A phenylalanine on a helix marks this site on the TIR domain of human Single Ig IL-1-related receptor, with lysines, arginines and a proline-containing loop nearby. The starting design is a 70-residue minibinder that meets the site mainly through two helices. Nothing here is measured in a lab: structures and outcomes alike are computed predictions.

Target: KLYDAYVSYSDCPEDRKFVNFILKPQLERRRGYKLFLDDRDLLPRAEPSADLLVNLSRCRRLIVVLSDAFLSRAWCSHSFREGLCRLLELTRRPIFITFEGQRRDPAHPALRLLRQHRHLVTLLLWRPGSVTPSSDFWKEVQLAL

Starting design: DEEMDDDDIDELGEDFVDSYIEYIGDDEVDEDELIIYAAEIAKYFFKNKKNKKKFMKYIKKYYKKYKERQ

A model of the two together, with the target as the first chain:
């Protein structure tokens, strides 16, 4: 495999900053992982594109930055169960990074579904203290990769 | 978030400056632009004000080191 993880994230400014200035440096510079970063929609018509299939096949794992902006994607609102099933066919045990504010209000159906199926996916929670390099968050990411 | 150990904040500052240099590419890094961008990141990902202040201190330290190597 060319990459340790495919990182799927939304192109909103906050998620770009998180991925490029927090996640990537912590995993690549400090821990030696190699990441493929992609802000394009994973499932633009509830199905993976040919380009996604190629790029994902080169990665050992899938990491999804499951922000509110990411959750606004159509497949997350209307086809999440089907989308999740497709991702489970393509990669072993997808890793979803969720954010603390989302957990206090679990109204979003995708988050509820992921919590119900924790045996198939890895759910990681980003808290304010997670930015700390020595925090448990980064140990959990390493265990999941 | 709790007050962070100095070694951790030092590491974050170094990683940020190095990542910003890579992000800018061939352009020379302007200190004022770096500071503004770092402040936006700190506002978003640090809640403790002491951690933010230390982070910005380390950003300036590593920028100075970068300029000394130029």
């Amino acid at each position: 495999k060319l990459y340790d993880a495919y990182v799927s994230y939304s192109d909103c400014p906050e998620d770009r900053k998180f991925v490029n200035f927090i996640l990537k440096p912590q995993l690549e510079r400090r821990r030696g992982y190699k990441l493929f970063l992609d802000d394009r929609d994973l499932l633009p018509r509830a199905e993976p594109s040919a380009d996604l299939l190629v790029n994902l096949s080169r990665c050992r794992r899938l990491i999804v930055v499951l922000s509110d902006a990411f959750l606004s994607r159509a497949w997350c609102s209307h086809s999440f169960r089907e989308g999740l099933c497709r991702l489970l066919e393509l990669t072993r045990r997808p890793i979803f990074i969720t954010f603390e504010g989302q957990r206090r209000d679990p109204a979003h159906p995708a988050l509820r579904l992921l919590r119900q199926h924790r045996h198939l996916v890895t759910l990681l929670l980003w808290r304010p203290g997670s930015v700390t390099p020595s925090s448990d968050f980064w140990k959990e990411v390493q265990l999941a990769l | 978030d709790e007050e962070m150990d100095d070694d951790d904040i030092d590491e974050l500052g170094e990683d940020f400056v190095d990542s910003y240099i890579e992000y800018i590419g061939d352009d020379e890094v302007d200190e004022d632009e770096l500071i503004i961008y770092a402040a936006e990141i700190a506002k978003y990902f640090f809640k403790n004000k002491k951690n933010k202040k230390k982070f910005m201190k380390y950003i300036k330290k590593y920028y100075k080191k970068y300029k000394e190597r130029q």

That phenylalanine, target F21, touches binder F16, S19, Y20, Y23 and Y37. Below, residues belong to the binder unless marked as the target's, and each candidate is built on the parent, the best design so far.

## Candidate 1: D18Y

With D18Y in place, predicted binding is about the same. Aspartate and tyrosine both lie against target R29 from helix 1, so the ring apparently offers no net advantage. The starting design remains the parent.

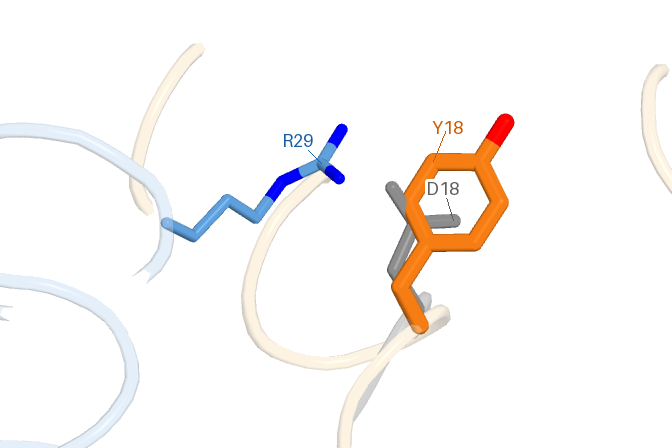
D18Y beside target R29, with the old side chain gray, the new one orange and target residues blue. Dashes in these pictures mark polar contacts in a single prediction; only those that persist from model to model count as bonds in the text.

## Candidate 2: E11D

Applied to the parent, E11D is predicted to disfavor binding. The shorter acid on helix 1 keeps its salt bridge to target R30 but no longer touches target P133. This suggests that charge cannot make up for lost reach, and the mutation is dropped.

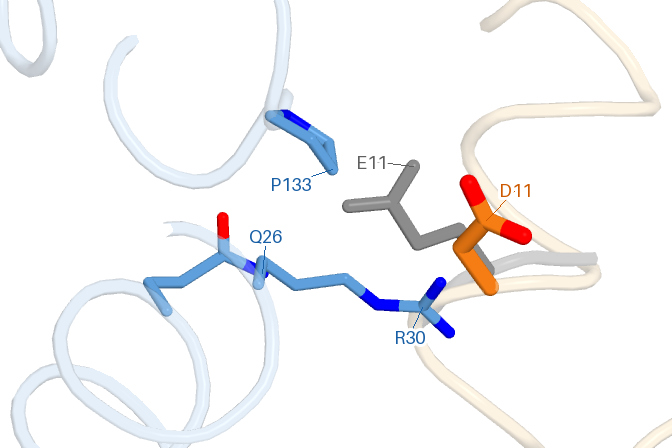
E11D with target Q26, R30 and P133.

## Candidate 3: M4Q/L12F/E40W

M4Q/L12F/E40W seems to hurt modelled binding badly. Q4 loses methionine's contact with target T132, and F12 exchanges target P133 for target I22. On helix 2, W40 spreads over target P13, E14 and K17 but gives up the salt bridge to that lysine. Any of these could contribute, and none is kept.

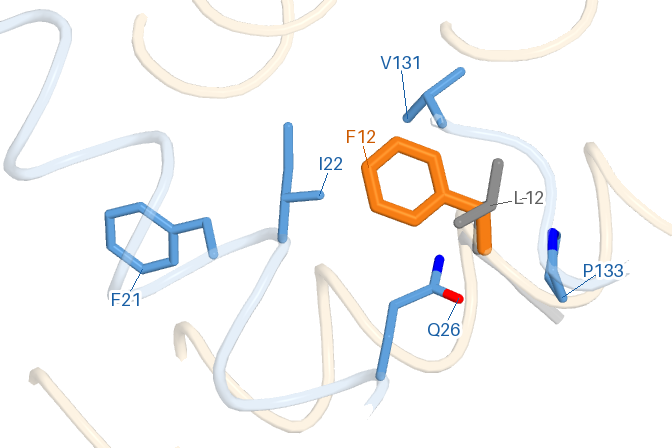
L12F among target F21, I22, V131 and P133.

## Candidate 4: D8E/D10E/S19A

With D8E/D10E/S19A present, the binder's hold is expected to stay about level. E8 leaves target T132 but adds a hydrogen bond to the backbone of target S134. Position 10 has no lasting contact either way, and A19 touches target F21 as serine does. The parent stands.

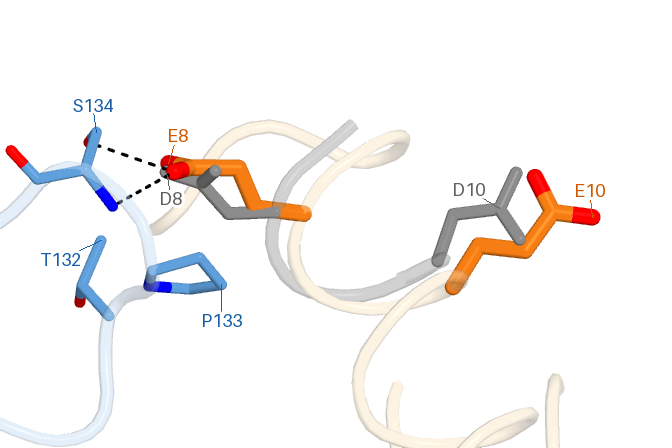
D8E and D10E, shown with target T132, P133 and S134.

## Candidate 5: E11M

Versus the parent, E11M is predicted to bind about equally well. Methionine forfeits the salt bridge but still rests against target R30 and P133, suggesting that a long side chain matters more here than a charge. The parent is unchanged.

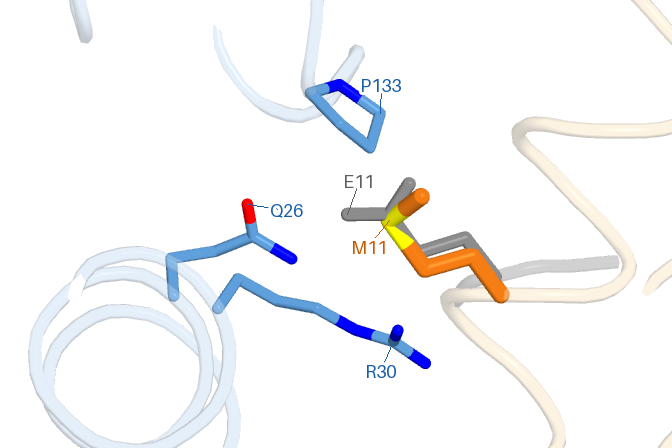
E11M with target Q26, R30 and P133.

## Candidate 6: D1Q

With D1Q in place, the binder is predicted to bind better. The N-terminal residue still touches target P128, and its amide, a donor that aspartate lacks, plausibly explains a new hydrogen bond to that residue's backbone. Elsewhere, E11 gains a hydrogen bond to target Q26 and I41 reaches target F21. This becomes the parent.

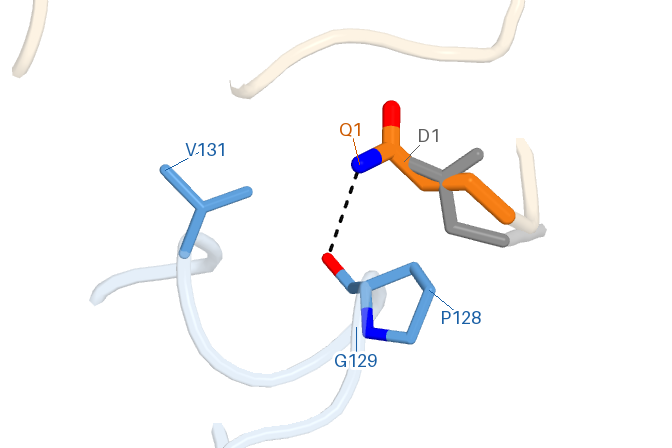
D1Q beside target P128, G129 and V131.

## Candidate 7: D8E/E11M/F46L

Applied to the parent, D8E/E11M/F46L favors predicted binding. E8 adds the backbone hydrogen bond to target S134, M11 keeps its packing on target R30 and P133, and L46 replaces phenylalanine against target V131. D8E and E11M appeared earlier in neutral candidates, but on another parent, so F46L cannot take sole credit. All three carry forward.

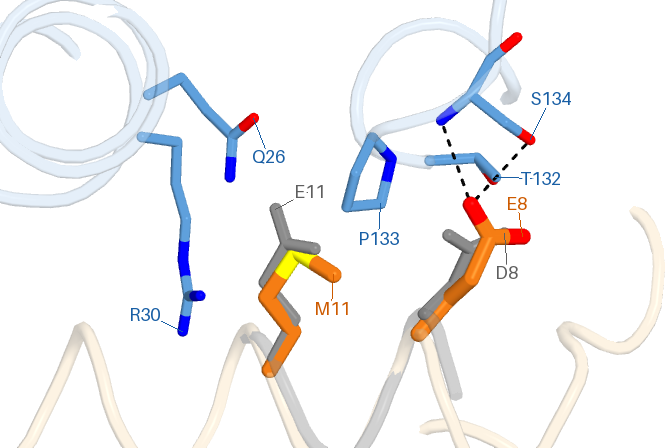
D8E and E11M with target R30, T132, P133 and S134.

## Candidate 8: F16W

F16W seems to hurt computed binding severely. Either ring meets target F21 from helix 1, but Y44 and F45 now lose target K17. The bulkier indole may disturb how helix 2 sits, though the contacts hardly explain so large a drop. F16 stays.

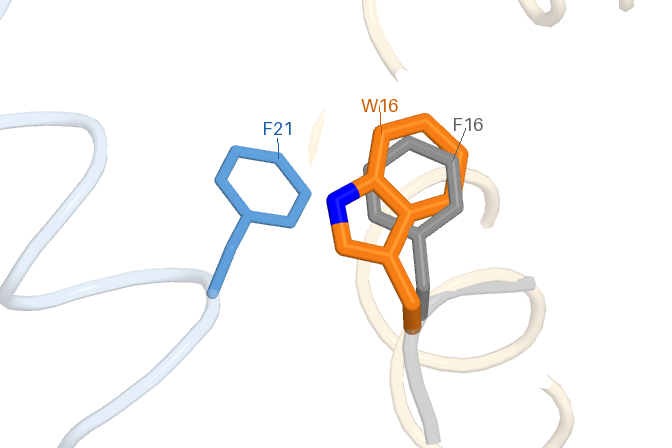
F16W against target F21.

## Candidate 9: E8L/M11W/F45Q

Given E8L/M11W/F45Q, the binder's hold is expected to loosen greatly. The binder cannot be placed reliably, so its new contacts are unknown. Leucine lacks the group that bonds to target S134, tryptophan adds bulk, and glutamine replaces a ring lying on target K17, F18 and I22. The cause is not isolated, and the set is dropped.

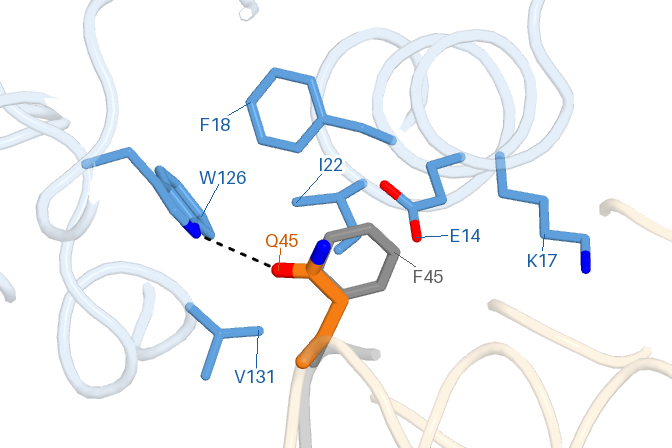
F45Q with target K17, F18, I22 and W126.

## Candidate 10: M11E/Y23E/Y37V

Versus the parent, M11E/Y23E/Y37V is predicted to bind slightly worse. E11 restores polar bonds to target Q26 and R30. However, tyrosines that flank target F21 give way to E23, which only grazes target N20, and V37, which scarcely reaches target K17 and F21. Thinner aromatic cover may be the cost, and the parent stands.

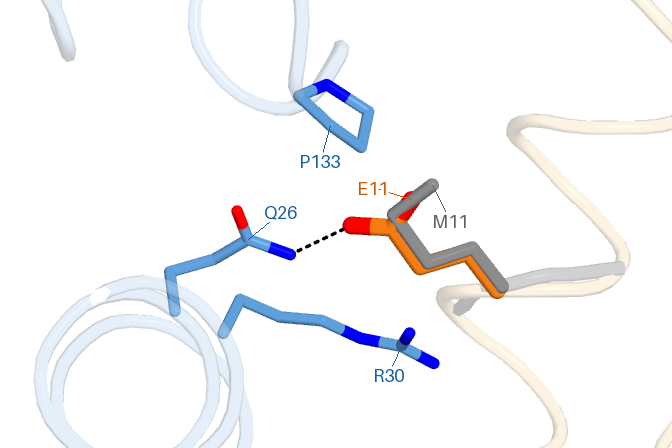
M11E with target Q26, R30 and P133.

## Candidate 11: M4R/Y20L/Y44N

With M4R/Y20L/Y44N in place, predicted binding is far worse. In the parent, M4 touches target T132, Y20 target F21, and Y44 target E14 and K17. Altering these separate patches together may remove too much packing, but the modelled arrangement is too uncertain to tell. None is kept.

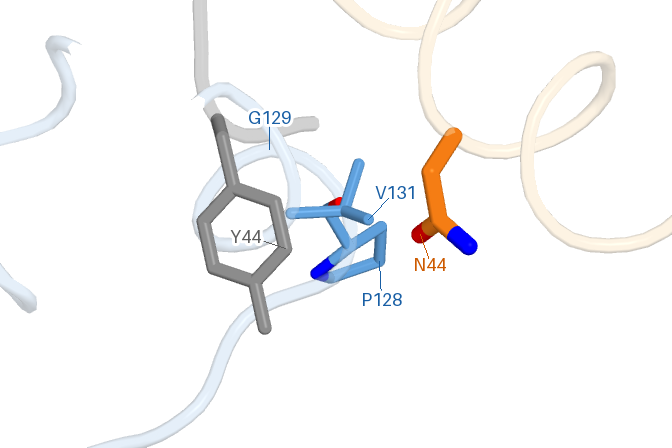
Y44N, with the old binder overlaid on the new pose, and target P128, G129 and V131.

## Candidate 12: D15W/E40Y/F45D

Applied to the parent, D15W/E40Y/F45D strongly disfavors modelled binding. W15 touches a broader patch and Y40 hydrogen-bonds to target E14, but these positions lose their salt bridges to target R30 and K17. D45 abandons target F18 and I22 for target W126 and V131. The new contacts apparently cannot replace charge pairing and hydrophobic packing, and the set is discarded.

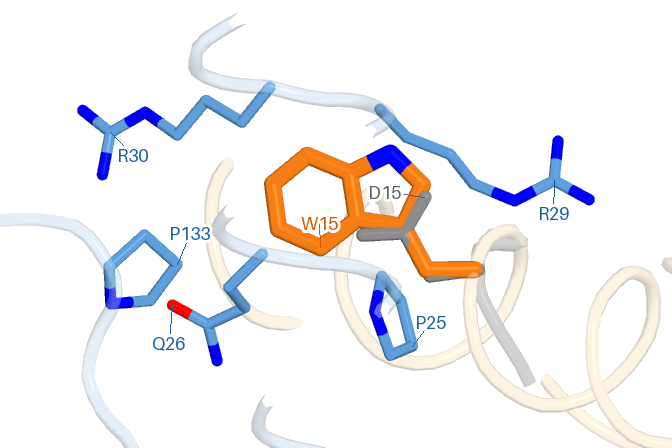
D15W among target P25, Q26, R29, R30 and P133.

## Candidate 13: Y44M

Y44M seems to help predicted binding. Methionine meets target E14 and K17 from helix 2 just as tyrosine does, so the contacts do not explain the gain. A flexible chain may fit their aliphatic stems more closely. This becomes the parent.

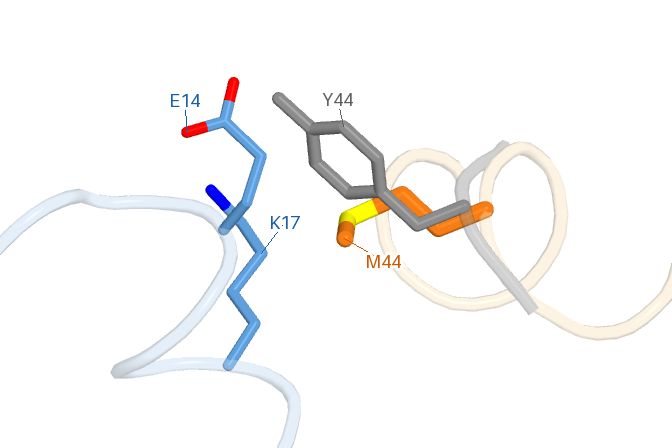
Y44M beside target E14 and K17.

## Candidate 14: M11E

With M11E present, the binder's hold is expected to change little. Glutamate regains its hydrogen bond to target Q26 and salt bridge to target R30 while still touching target P133. Reach again looks like the shared requirement, and M11 stays.

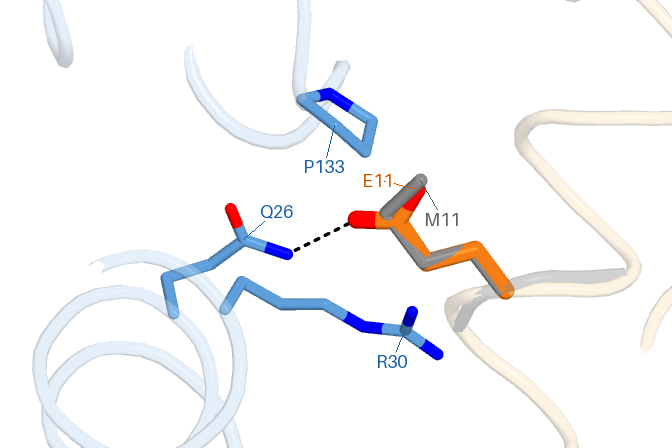
M11E beside target Q26, R30 and P133.

## Candidate 15: E8T/S19L/Y37E

Versus the parent, E8T/S19L/Y37E is predicted to bind far worse. T8 loses the hydrogen bonds to target S134, while L19 extends to target P25 and R29. E37 forms a salt bridge with target K17 but leaves target F21, as does Y20. Lost loop bonding or disturbed aromatic packing could be responsible. The parent stands.

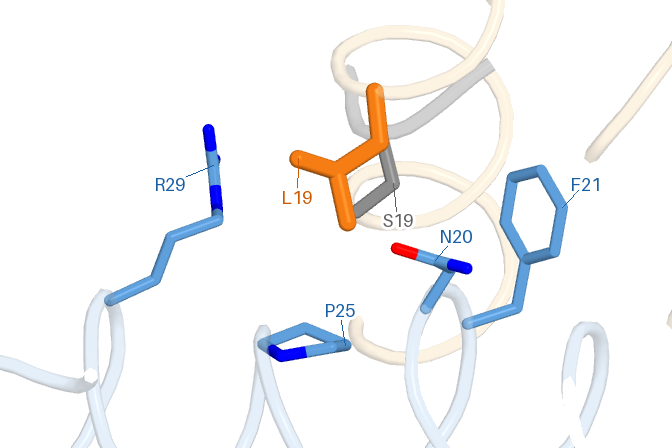
S19L with target N20, F21, P25 and R29.

## Candidate 16: M11E/D15N/D26P

With M11E/D15N/D26P in place, computed binding is about the same. N15 trades a salt bridge with target R30 for a hydrogen bond to target R29, while E11 pairs with target R30, perhaps compensating. Loop position 26 stays clear of the target. The set is not carried forward.

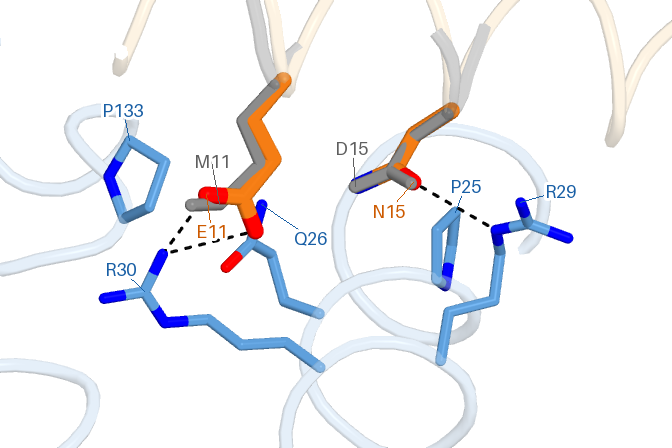
D15N and M11E with target P25, R29, R30 and P133.

## The overall best and its interface

The best design is candidate 13, carrying D1Q/D8E/E11M/Y44M/F46L. It has a confidently modelled interface and is predicted to bind far better than the start.

Final design: QEEMDDDEIDMLGEDFVDSYIEYIGDDEVDEDELIIYAAEIAKMFLKNKKNKKKFMKYIKKYYKKYKERQ

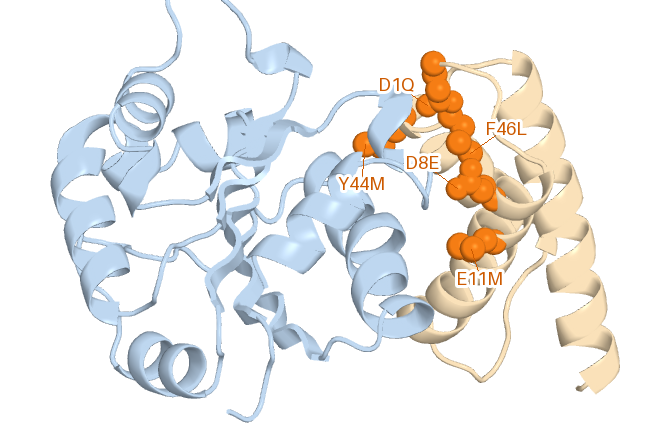
The final complex, target pale blue and binder pale orange, with side chains that differ from the start as orange spheres.

The predictions favor aromatic cover around target F21 from F16, Y20, Y23 and Y37, and a hydrophobic F45 against target F18, I22 and W126. Around this core, binder acids E14, D15, D18, E22 and E40 pair with the target's arginines and lysines. Much of this rests on contacts and grouped mutations, so individual contributions remain uncertain.

The clearest preferences are glutamine at position 1 for the backbone of target P128, methionine at 44 against target E14 and K17, and glutamate or methionine at 11 to span target R30 and P133. E8, bonding to target S134, and L46, on target V131, are favored only as part of a group.

The predictions argue against enlarging F16 to tryptophan or shortening position 11 to aspartate. More tentatively, they disfavor a polar residue at 45, an aromatic in place of E40, and loss of the acid at 8.